# Shaping a nanobody against a PaaI family thioesterase

The target, a PaaI family thioesterase from Burkholderiales: MSTTHAFADHIGLRIVESRPGHSICTVTIAAHHLNPHGVVHGAVLFALADTGMGAAVYPQLRPDQSCTTISAQIGYLAAARAGELRCETSVVRLGRTVAHLESRVMCDGQPVATASGQYAITARPPP

The starting binder, a nanobody: EVQLQASGGGFVQPGGSLRLSCAASGATSSRATMGWFRQAPGKEREFVSAINMDDIEIHYYADSVKGRFTISRDNSKNTVYLQMNSLRAEDTATYYCAWVELTMGFKPTFYWGQGTQVTVSS

Folding the sequences together gives this model.
């Protein structure tokens, strides 16, 4: 699924793959992604995970369902300064009322963050 | 714009079978879900069954129809079929085909066909 979103476009976030239960998102690191210490801002890493979770879960839901975030957590593992950030997200479990997702963010093959999220699955009446 | 043509409805006795079909034309996206919703008089429209139209085939069924209804697709014709077996009076409704496009972060867009009537009565 190719999707543009104003925030994602602004930071150069691309959805490379969006399939039921799995997604890949990328950002090519540029100067405007860096904090004052020259390291990728944690918000960029979280945006990759957050977008990746949506891109993985929504293609797996029934057409009359949607998700609302219960919680999402990110752990920052290493500094990233240049190169490509790649976030792979998987739906670990899609239950009847709750979904659990996990993301891993790599920078040129090295892990820089991991994330998890729990989402409530709710009915979305068709229009 | 996507246009949907549904057919196959009719009158049947309890325990009988019907097969609905729905063909989509004018679609510009290959990443969609097609499915069936139904609405009985005085009730809200409810989900029946759906199937992905992309590379990964996932079948969805409402609990009330599992084991009795089977959804299938022919992607070369952008067509879905709903085989309805062991029909009951409670299955009586107008059945609507839907083409559902989903973009990440946005609410889905539904395109609806005209309904086809299914009546199950002795």
């Amino acid at each position: 699924m190719s999707t543009t979103h104003a925030f994602a476009d602004h930071i150069g976030l691309r959805i490379v793959e969006s399939r039921p239960g799995h997604s890949i998102c990328t950002v090519t690191i540029a100067a405007h992604h860096l904090n004052p210490h020259g390291v990728v801002h944690g918000a960029v890493l979280f945006a990759l995970a957050d977008t990746g979770m949506g891109a993985a879960v929504y293609p797996q839901l029934r057409p009359d369902q949607s998700c609302t975030t219960i919680s999402a957590q990110i752990g920052y593992l290493a500094a990233a300064r240049a190169g490509e950030l790649r976030c792979e997200t998987s739906v670990v479990r899609l239950g009847r009322t709750v979904a659990h997702l996990e993301s891993r963010v790599m920078c040129d093959g090295q892990p820089v963050a991991t994330a998890s999220g729990q989402y409530a699955i709710t009915a979305r009446p068709p229009p | 714009e996507v246009q949907l043509q549904a057919s196959g409805g009719g009158f049947v006795q309890p325990g009988g079978s019907l097969r609905l079909s729905c063909a989509a034309s004018g679609a510009t996206s290959s990443r969609a879900t097609m499915g069936w919703f139904r609405q009985a008089p005085g009730k809200e429209r409810e989900f029946v069954s759906a199937i992905n139209m992309d590379d990964i085939e996932i079948h969805y069924y409402a609990d009330s129809v599992k084991g009795r209804f089977t959804i299938s697709r022919d992607n070369s014709k952008n067509t879905v079929y709903l085989q309805m077996n062991s029909l009951r009076a409670e299955d009586t409704a107008t059945y609507y085909c839907a083409w559902v496009e989903l973009t990440m972060g946005f609410k889905p867009t539904f395109y609806w066909g005209q309904g086809t009537q299914v009546t199950v009565s002795s």

The site on the target takes in a helix carrying Gly54, Ala55 and Tyr58, the following loop around Pro63, a patch at Arg19 and Pro20, and both ends of the chain. Residues are numbered sequentially along each chain, without an antibody numbering scheme.

All structures and binding effects here are computed, and none is measured. Each variant is built on the best design so far, called the template, and compared with it. Mutations are always in the binder.

## Variant 1

Is the interaction likely to be reinforced by Asn52 to Tyr, Ile58 to Leu and Met104 to Leu? In CDR2, Asn52 grazes the target's Pro20 and Pro59, while Ile58 rests on Pro20. In CDR3, Met104 meets the target's Met1, Thr3 and Ile15, with a backbone hydrogen bond to Thr3.

Yes, it is likely reinforced, and this variant becomes the template. Tyr52 settles on Pro20, Leu58 adds the target's Gln60, and Leu104 only brushes Thr3 and Thr4. Better cover of Pro20 may outweigh the contacts lost, but no single mutation can be credited.

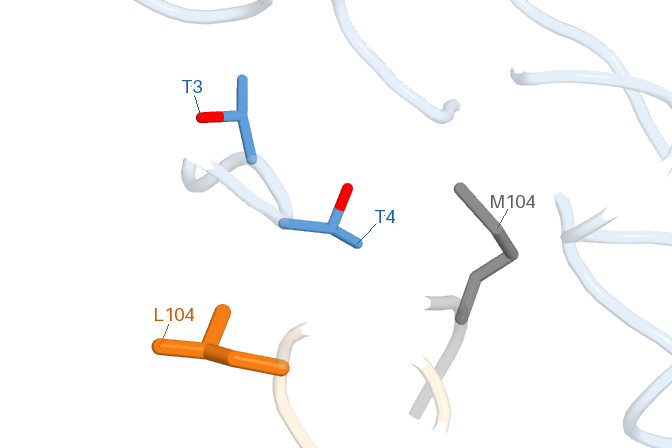
Met104 to Leu near the target's Thr3 and Thr4, with the old binder overlaid on the new pose, the old side chain gray, the new one orange and target residues blue. These views use one predicted model apiece and draw its polar contacts as dashes; some don't hold up in repeat predictions, and the text doesn't count them.

## Variant 2

Does Tyr52 to Phe undermine what the template does well? This CDR2 tyrosine lies against the target's Pro20.

No, predicted binding keeps pace, and the template stays. Phe52 retains Pro20 and also reaches Pro59. Aromatic rings stack well on proline, and the hydroxyl appears dispensable.

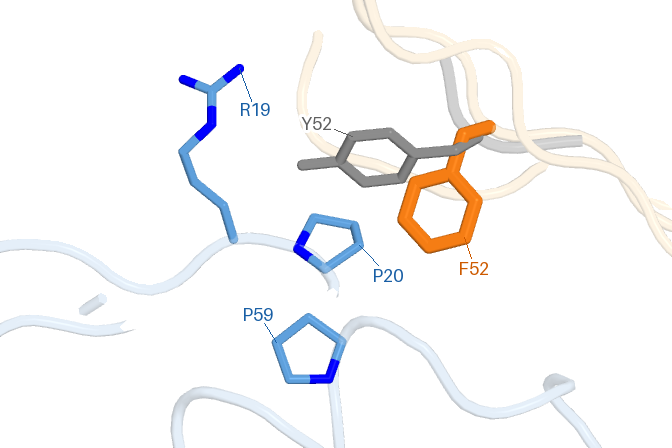
Tyr52 to Phe beside the target's Arg19, Pro20 and Pro59.

## Variant 3

How does Asp54 to Gln stack up against the template? This CDR2 aspartate has no lasting contact with the target.

Predicted binding is roughly level, so Asp54 remains. Gln54 finds no partner either. The target's Arg19 loses both a salt bridge with the binder's Asp55 and an unfavorable closeness to the binder's Arg31, changes that may offset each other.

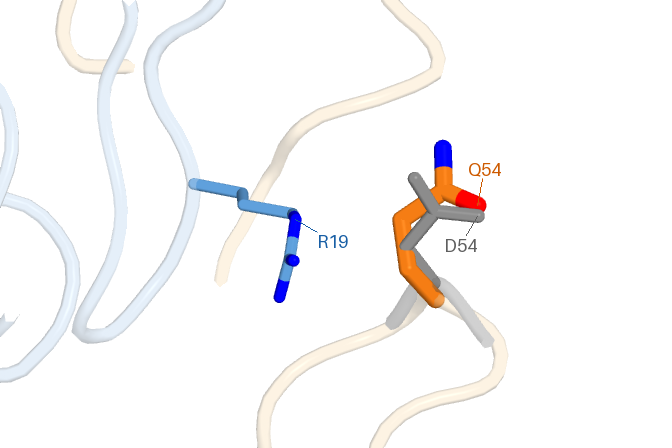
Asp54 to Gln near the target's Arg19.

## Variant 4

Should we expect Phe106 to Gly to boost binding? This CDR3 ring sits against the target's Thr4, Gly54, Ala55 and Tyr58.

No, expect a steep decline, so Phe106 stays. The variant cannot be placed on the target with confidence. Small helix residues leave room for a ring, and glycine probably empties that space while making CDR3 more flexible.

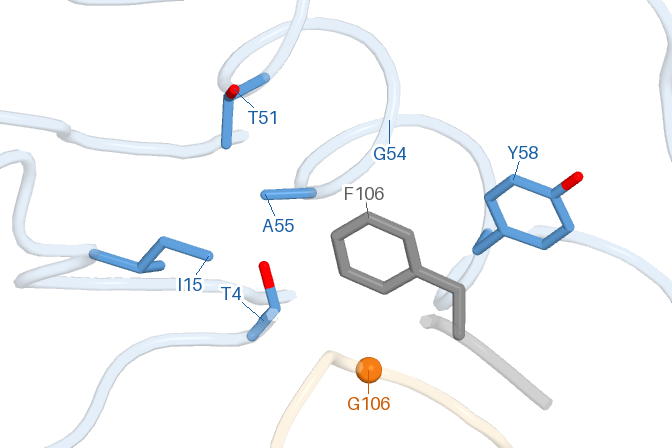
Phe106 to Gly, overlaid on the template's pose, with the target's Thr4, Gly54, Ala55 and Tyr58.

## Variant 5

Does Gly105 to Lys make this a better binder? The glycine, in CDR3, only skims the target's Thr4.

No, it is predicted to be little different, and the template is unchanged. Lys105 lies against Thr4 but forms no salt bridge. There seems to be room for a long side chain, with little reward.

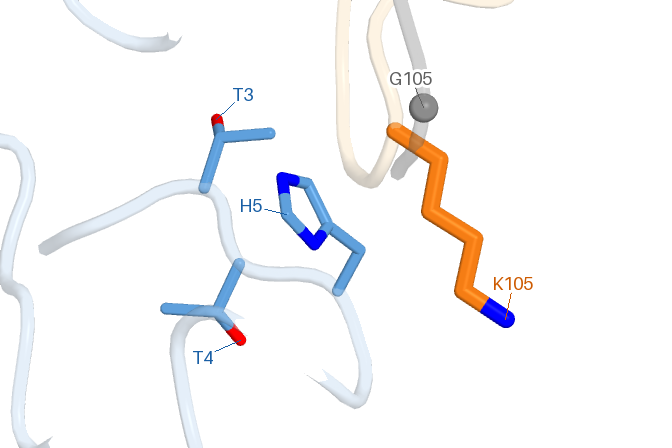
Gly105 to Lys beside the target's Thr3, Thr4 and His5.

## Variant 6

With Val100 to Thr, would the binder hold on more firmly? This CDR3 valine presses against the target's Pro63.

No, the predicted hold is far weaker, and Val100 is kept. No reliable pose emerges. Threonine has nearly the shape of valine but trades a methyl for a hydroxyl, which is probably costly to bury against a nonpolar proline ring.

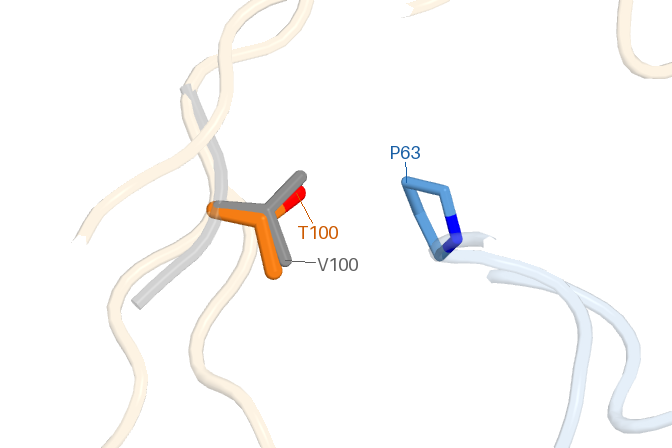
Val100 to Thr, overlaid on the template's pose, with the target's Pro63.

## Variant 7

Is the interaction likely to be reinforced by Pro108 to Arg? This CDR3 proline leans on the target's Arg124.

Yes, reinforcement is likely, and Arg108 enters the template. It lies against the target's Pro63 and hydrogen-bonds to the backbone of Tyr58, Arg62, Pro63 and Gln65. Arginine's long, donor-rich side chain suits a loop with exposed carbonyls, which plausibly explains the gain. The binder's Thr33, Phe37 and Tyr60 also gain contacts with this loop, although Asp55 loses its salt bridge to the target's Arg19.

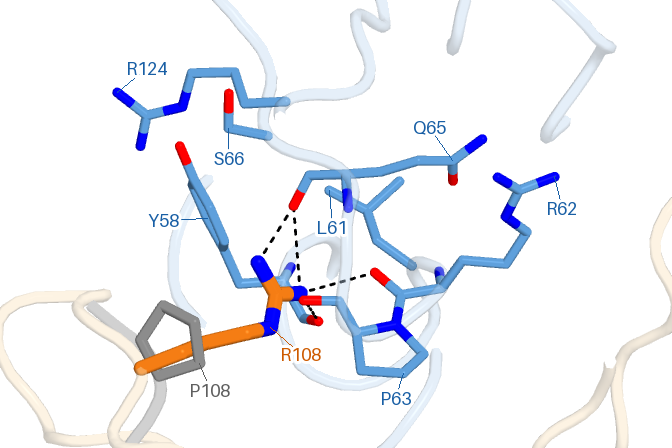
Pro108 to Arg among the target's Tyr58, Arg62, Pro63, Gln65 and Arg124.

## Variant 8

Does Phe110 to Met undermine the template's strengths? This CDR3 ring spans the target's Pro63, Pro126 and Pro127.

Yes, it severely undermines predicted binding and is discarded. Met110 retains only Pro127, and the binder's Thr33, Tyr60 and Arg108 each lose some contact with the target. A flexible chain seems a poor substitute for a flat ring that bridges the target's loop and tail.

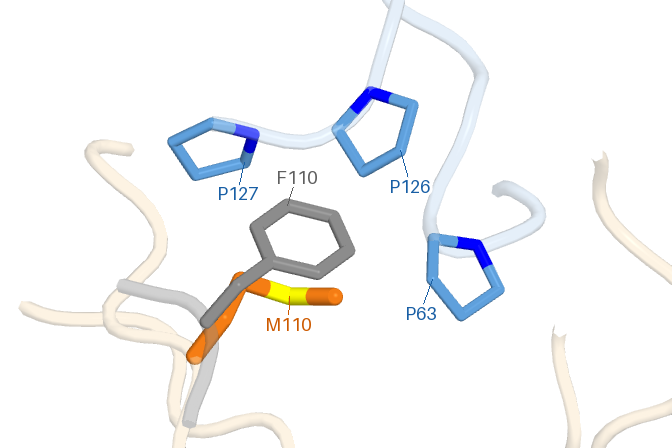
Phe110 to Met beside the target's Pro63, Pro126 and Pro127.

## Variant 9

How does a variant with Leu102 to Glu, Leu104 to Ile and Phe110 to Leu compare? All are in CDR3. On the target, Leu102 covers Tyr58 and Pro59, Leu104 now meets Ser2, Thr4 and Ile15, and Phe110 spans Pro63, Pro126 and Pro127.

It falls far behind in predicted binding, and the template stands. Glu102 and Leu110 make only glancing contact with the old partners, while Ile104 shifts to Thr3. A charge facing a nonpolar patch and the missing ring could both hurt, but their effects cannot be separated here.

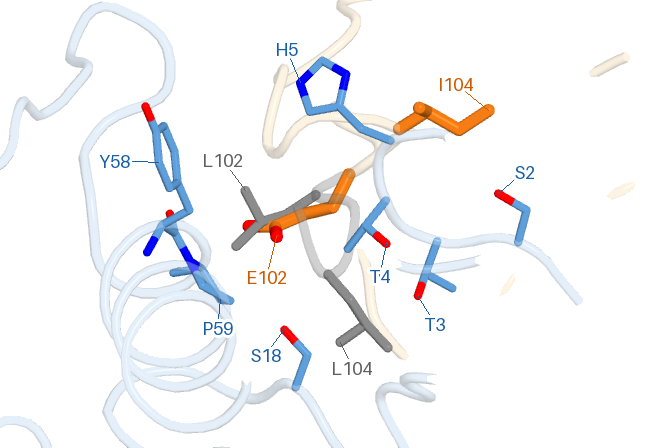
Leu104 to Ile and Leu102 to Glu near the target's Thr3, Tyr58 and Pro59, with the old binder overlaid on the new pose.

## Variant 10

Should we expect a boost from Ala50 to Met, Tyr52 to Phe and Phe110 to Ile? In CDR2, Ala50 touches the target's Pro63 and Tyr52 its Pro20, while Phe110 links Pro63 to the tail prolines.

No, expect a large decline, so none is adopted. Met50 and Phe52 keep their partners, but Ile110 holds only Pro127. Since Phe52 was neutral in variant 2, suspicion falls on losing the ring at 110, with crowding by Met50 also possible.

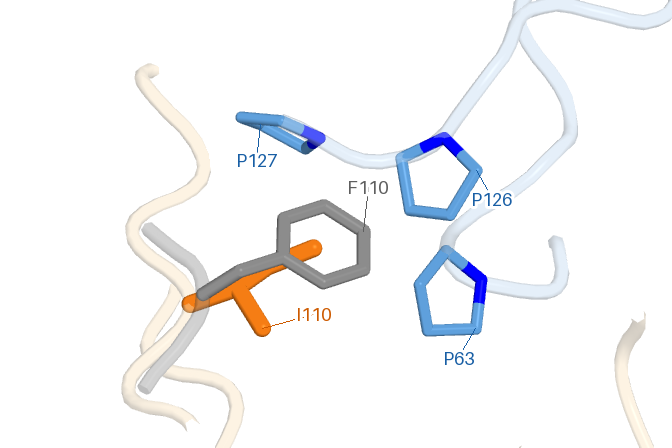
Phe110 to Ile with the target's Pro63, Pro126 and Pro127.

## Variant 11

Does Phe110 to Leu alone make a better binder? The starting point is again the ring against the target's Pro63, Pro126 and Pro127.

No, it makes a much worse one by prediction, and Phe110 remains. Leu110 keeps only Pro126. Hydrophobicity without an aromatic face appears insufficient. This mutation could account for the drop in variant 9, leaving its companions there unjudged.

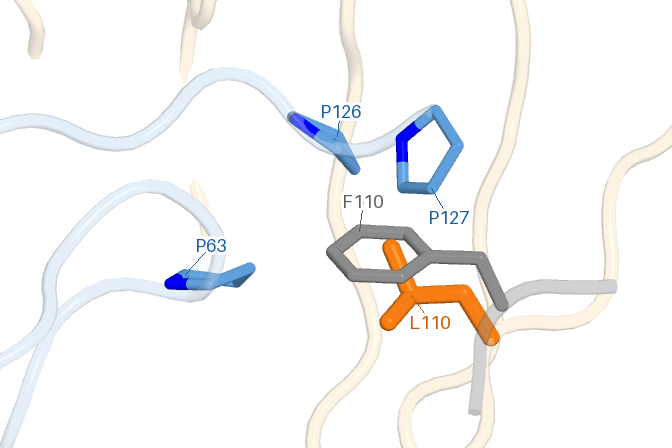
Phe110 to Leu with the target's Pro63, Pro126 and Pro127.

## Variant 12

Would Ile56 to Val, Arg108 to Trp and Phe110 to Tyr give a firmer hold? Ile56, in CDR2, touches the target's Arg19 and Pro20. Arg108 bonds to the backbone around the target's Pro63, and Phe110 bridges that proline and the tail.

No, the modelled hold is less firm, and the template is retained. Val56 keeps only Pro20. Tyr110 stays on the tail prolines and hydrogen-bonds to Pro63's backbone. Trp108 lies against the target's Tyr58 and Pro63 but bonds only to Gln65. Losing arginine's network is a plausible cause, though it is not isolated.

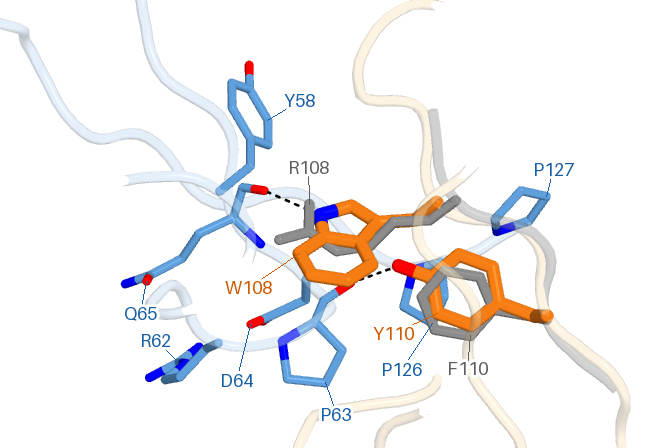
Arg108 to Trp and Phe110 to Tyr with the target's Tyr58, Pro63, Gln65, Pro126 and Pro127.

## Variant 13

Is the interaction likely to be reinforced by Asp54 to Gly, Ile56 to Val, Thr103 to Asp and Phe110 to Trp? Neither Asp54 nor CDR3's Thr103 has a steady partner. Ile56 meets the target's Arg19 and Pro20, and Phe110 its Pro63, Pro126 and Pro127.

Yes, it is likely reinforced, and all four mutations join the template. Gly54 stays out of contact, Val56 keeps Pro20, and Asp103 grazes the target's Thr4. Trp110 preserves the proline contacts and adds the target's Asp64. The broader ring might help, but the gain belongs to the set.

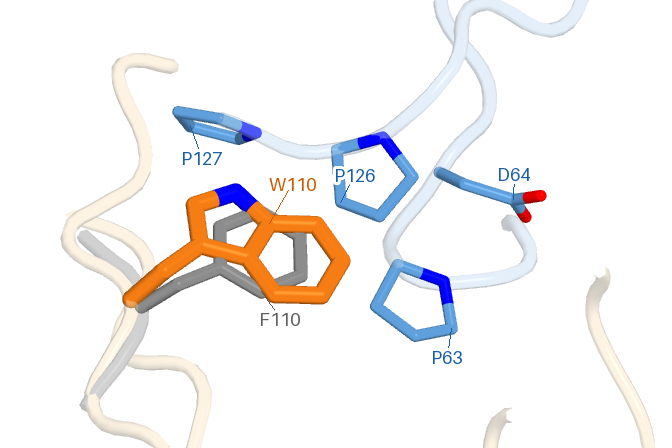
Phe110 to Trp with the target's Pro63, Asp64, Pro126 and Pro127.

## Variant 14

Do Arg31 to Val, Val100 to Leu, Asp103 to Trp and Phe106 to Thr undermine the template? Arg31, in CDR1, hydrogen-bonds to the target's Ser18. Val100 rests on Pro63, Asp103 brushes Thr4, and Phe106 sits on the target's Gly54, Ala55 and Tyr58.

Yes, predicted binding suffers greatly, and the set is dropped. The binder adopts a different pose, with Val31 on the target's Ala8, Trp103 on Phe7 and Ala8, Leu100 on Tyr58, and Thr106 without a steady partner. Changing positions 100 and 106, both sensitive earlier, probably helps dislodge it.

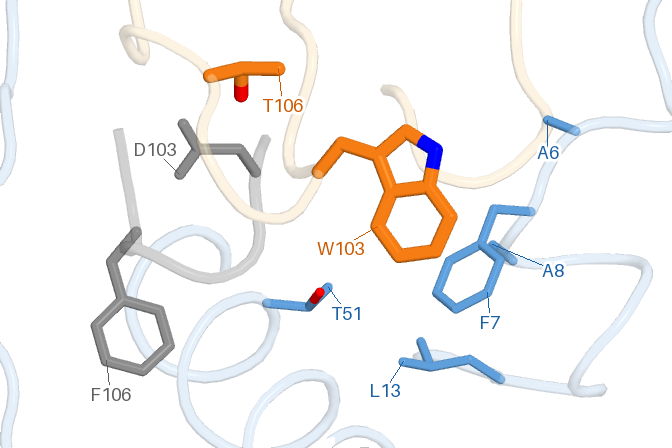
Asp103 to Trp and Phe106 to Thr near the target's Phe7, Ala8 and Thr51, with the old binder overlaid on the new pose.

## Variant 15

How does the reversal, Trp110 to Phe, stack up against the template? The tryptophan covers the target's Pro63, Asp64, Pro126 and Pro127.

It is roughly level in predicted binding, so Trp110 stays. Phe110 gives up Asp64 but keeps the prolines. Either ring seems to serve, suggesting that the gain in variant 13 owes more to the other mutations, though the contacts do not show how.

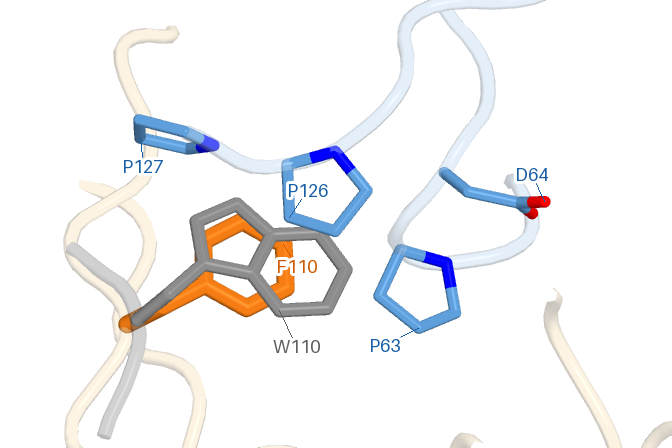
Trp110 to Phe with the target's Pro63, Asp64, Pro126 and Pro127.

## Variant 16

Should we expect Tyr52 to Arg, Leu102 to Phe and Gly105 to Asp to boost binding? Tyr52 lies on the target's Pro20, Leu102 covers Tyr58 and Pro59, and Gly105's backbone now hydrogen-bonds to Thr4.

No, expect a sharp decline, and the template stands. Arg52 keeps Pro20 and bonds to Pro59's backbone, Phe102 retains only Tyr58, and Asp105 meets the target's His5 instead of Thr4. The binder's Arg108, Trp110 and Trp112 also lose contacts, while Arg45 gains bonds to the target's tail. CDR3 may sit less well, but no one mutation can be blamed.

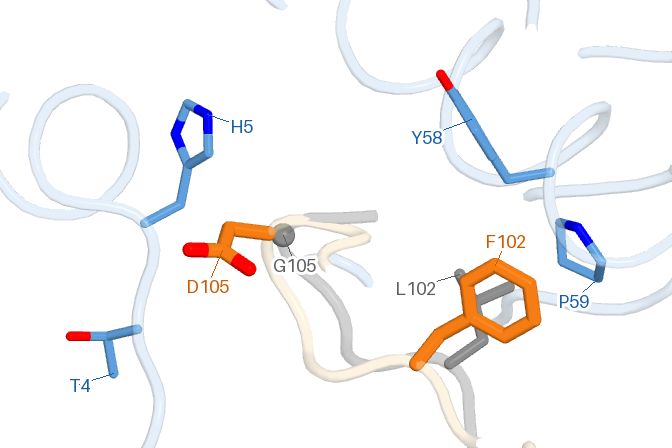
Leu102 to Phe and Gly105 to Asp near the target's Thr4, His5, Tyr58 and Pro59.

## What this target wants

The best design is variant 13, which includes the mutations of variants 1 and 7. It is predicted to bind far better than the start, with a confidently modelled interface.

Its sequence: EVQLQASGGGFVQPGGSLRLSCAASGATSSRATMGWFRQAPGKEREFVSAIYMGDVELHYYADSVKGRFTISRDNSKNTVYLQMNSLRAEDTATYYCAWVELDLGFKRTWYWGQGTQVTVSS

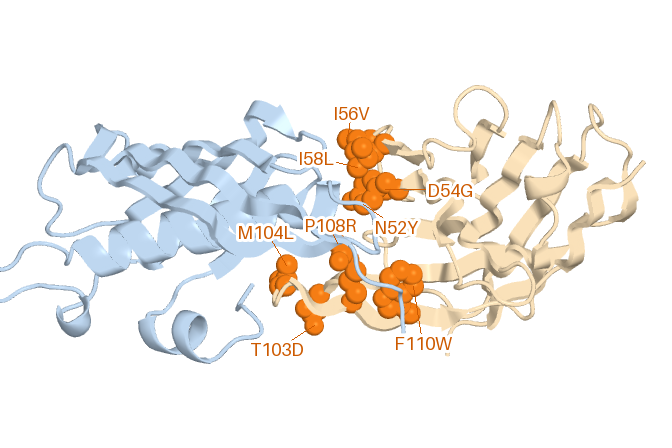
The whole final complex, with the target pale blue, the binder pale orange and side chains that differ from the start as orange spheres.

The predictions favor nonpolar surfaces against the target's prolines, supported by hydrogen bonds to its backbone. The clearest preferences lie in the binder's CDR3: valine at 100 against Pro63, phenylalanine at 106 against the helix, arginine at 108 for the loop's carbonyls, and phenylalanine or tryptophan at 110 to bridge Pro63 and the tail.

With less direct evidence, they favor keeping the binder's Leu102 on the target's Tyr58 and Pro59, and its Tyr52, Val56 and Leu58 around Pro20. The framework's Phe37, Phe47, Tyr60 and Trp112 also contact the target but are never varied. Phe52, Gln54 and Lys105 are each tolerated in the binder without predicted gain.

The predictions argue against a polar group at 100, a small residue at 106, and methionine or branched aliphatic side chains in place of the ring at 110.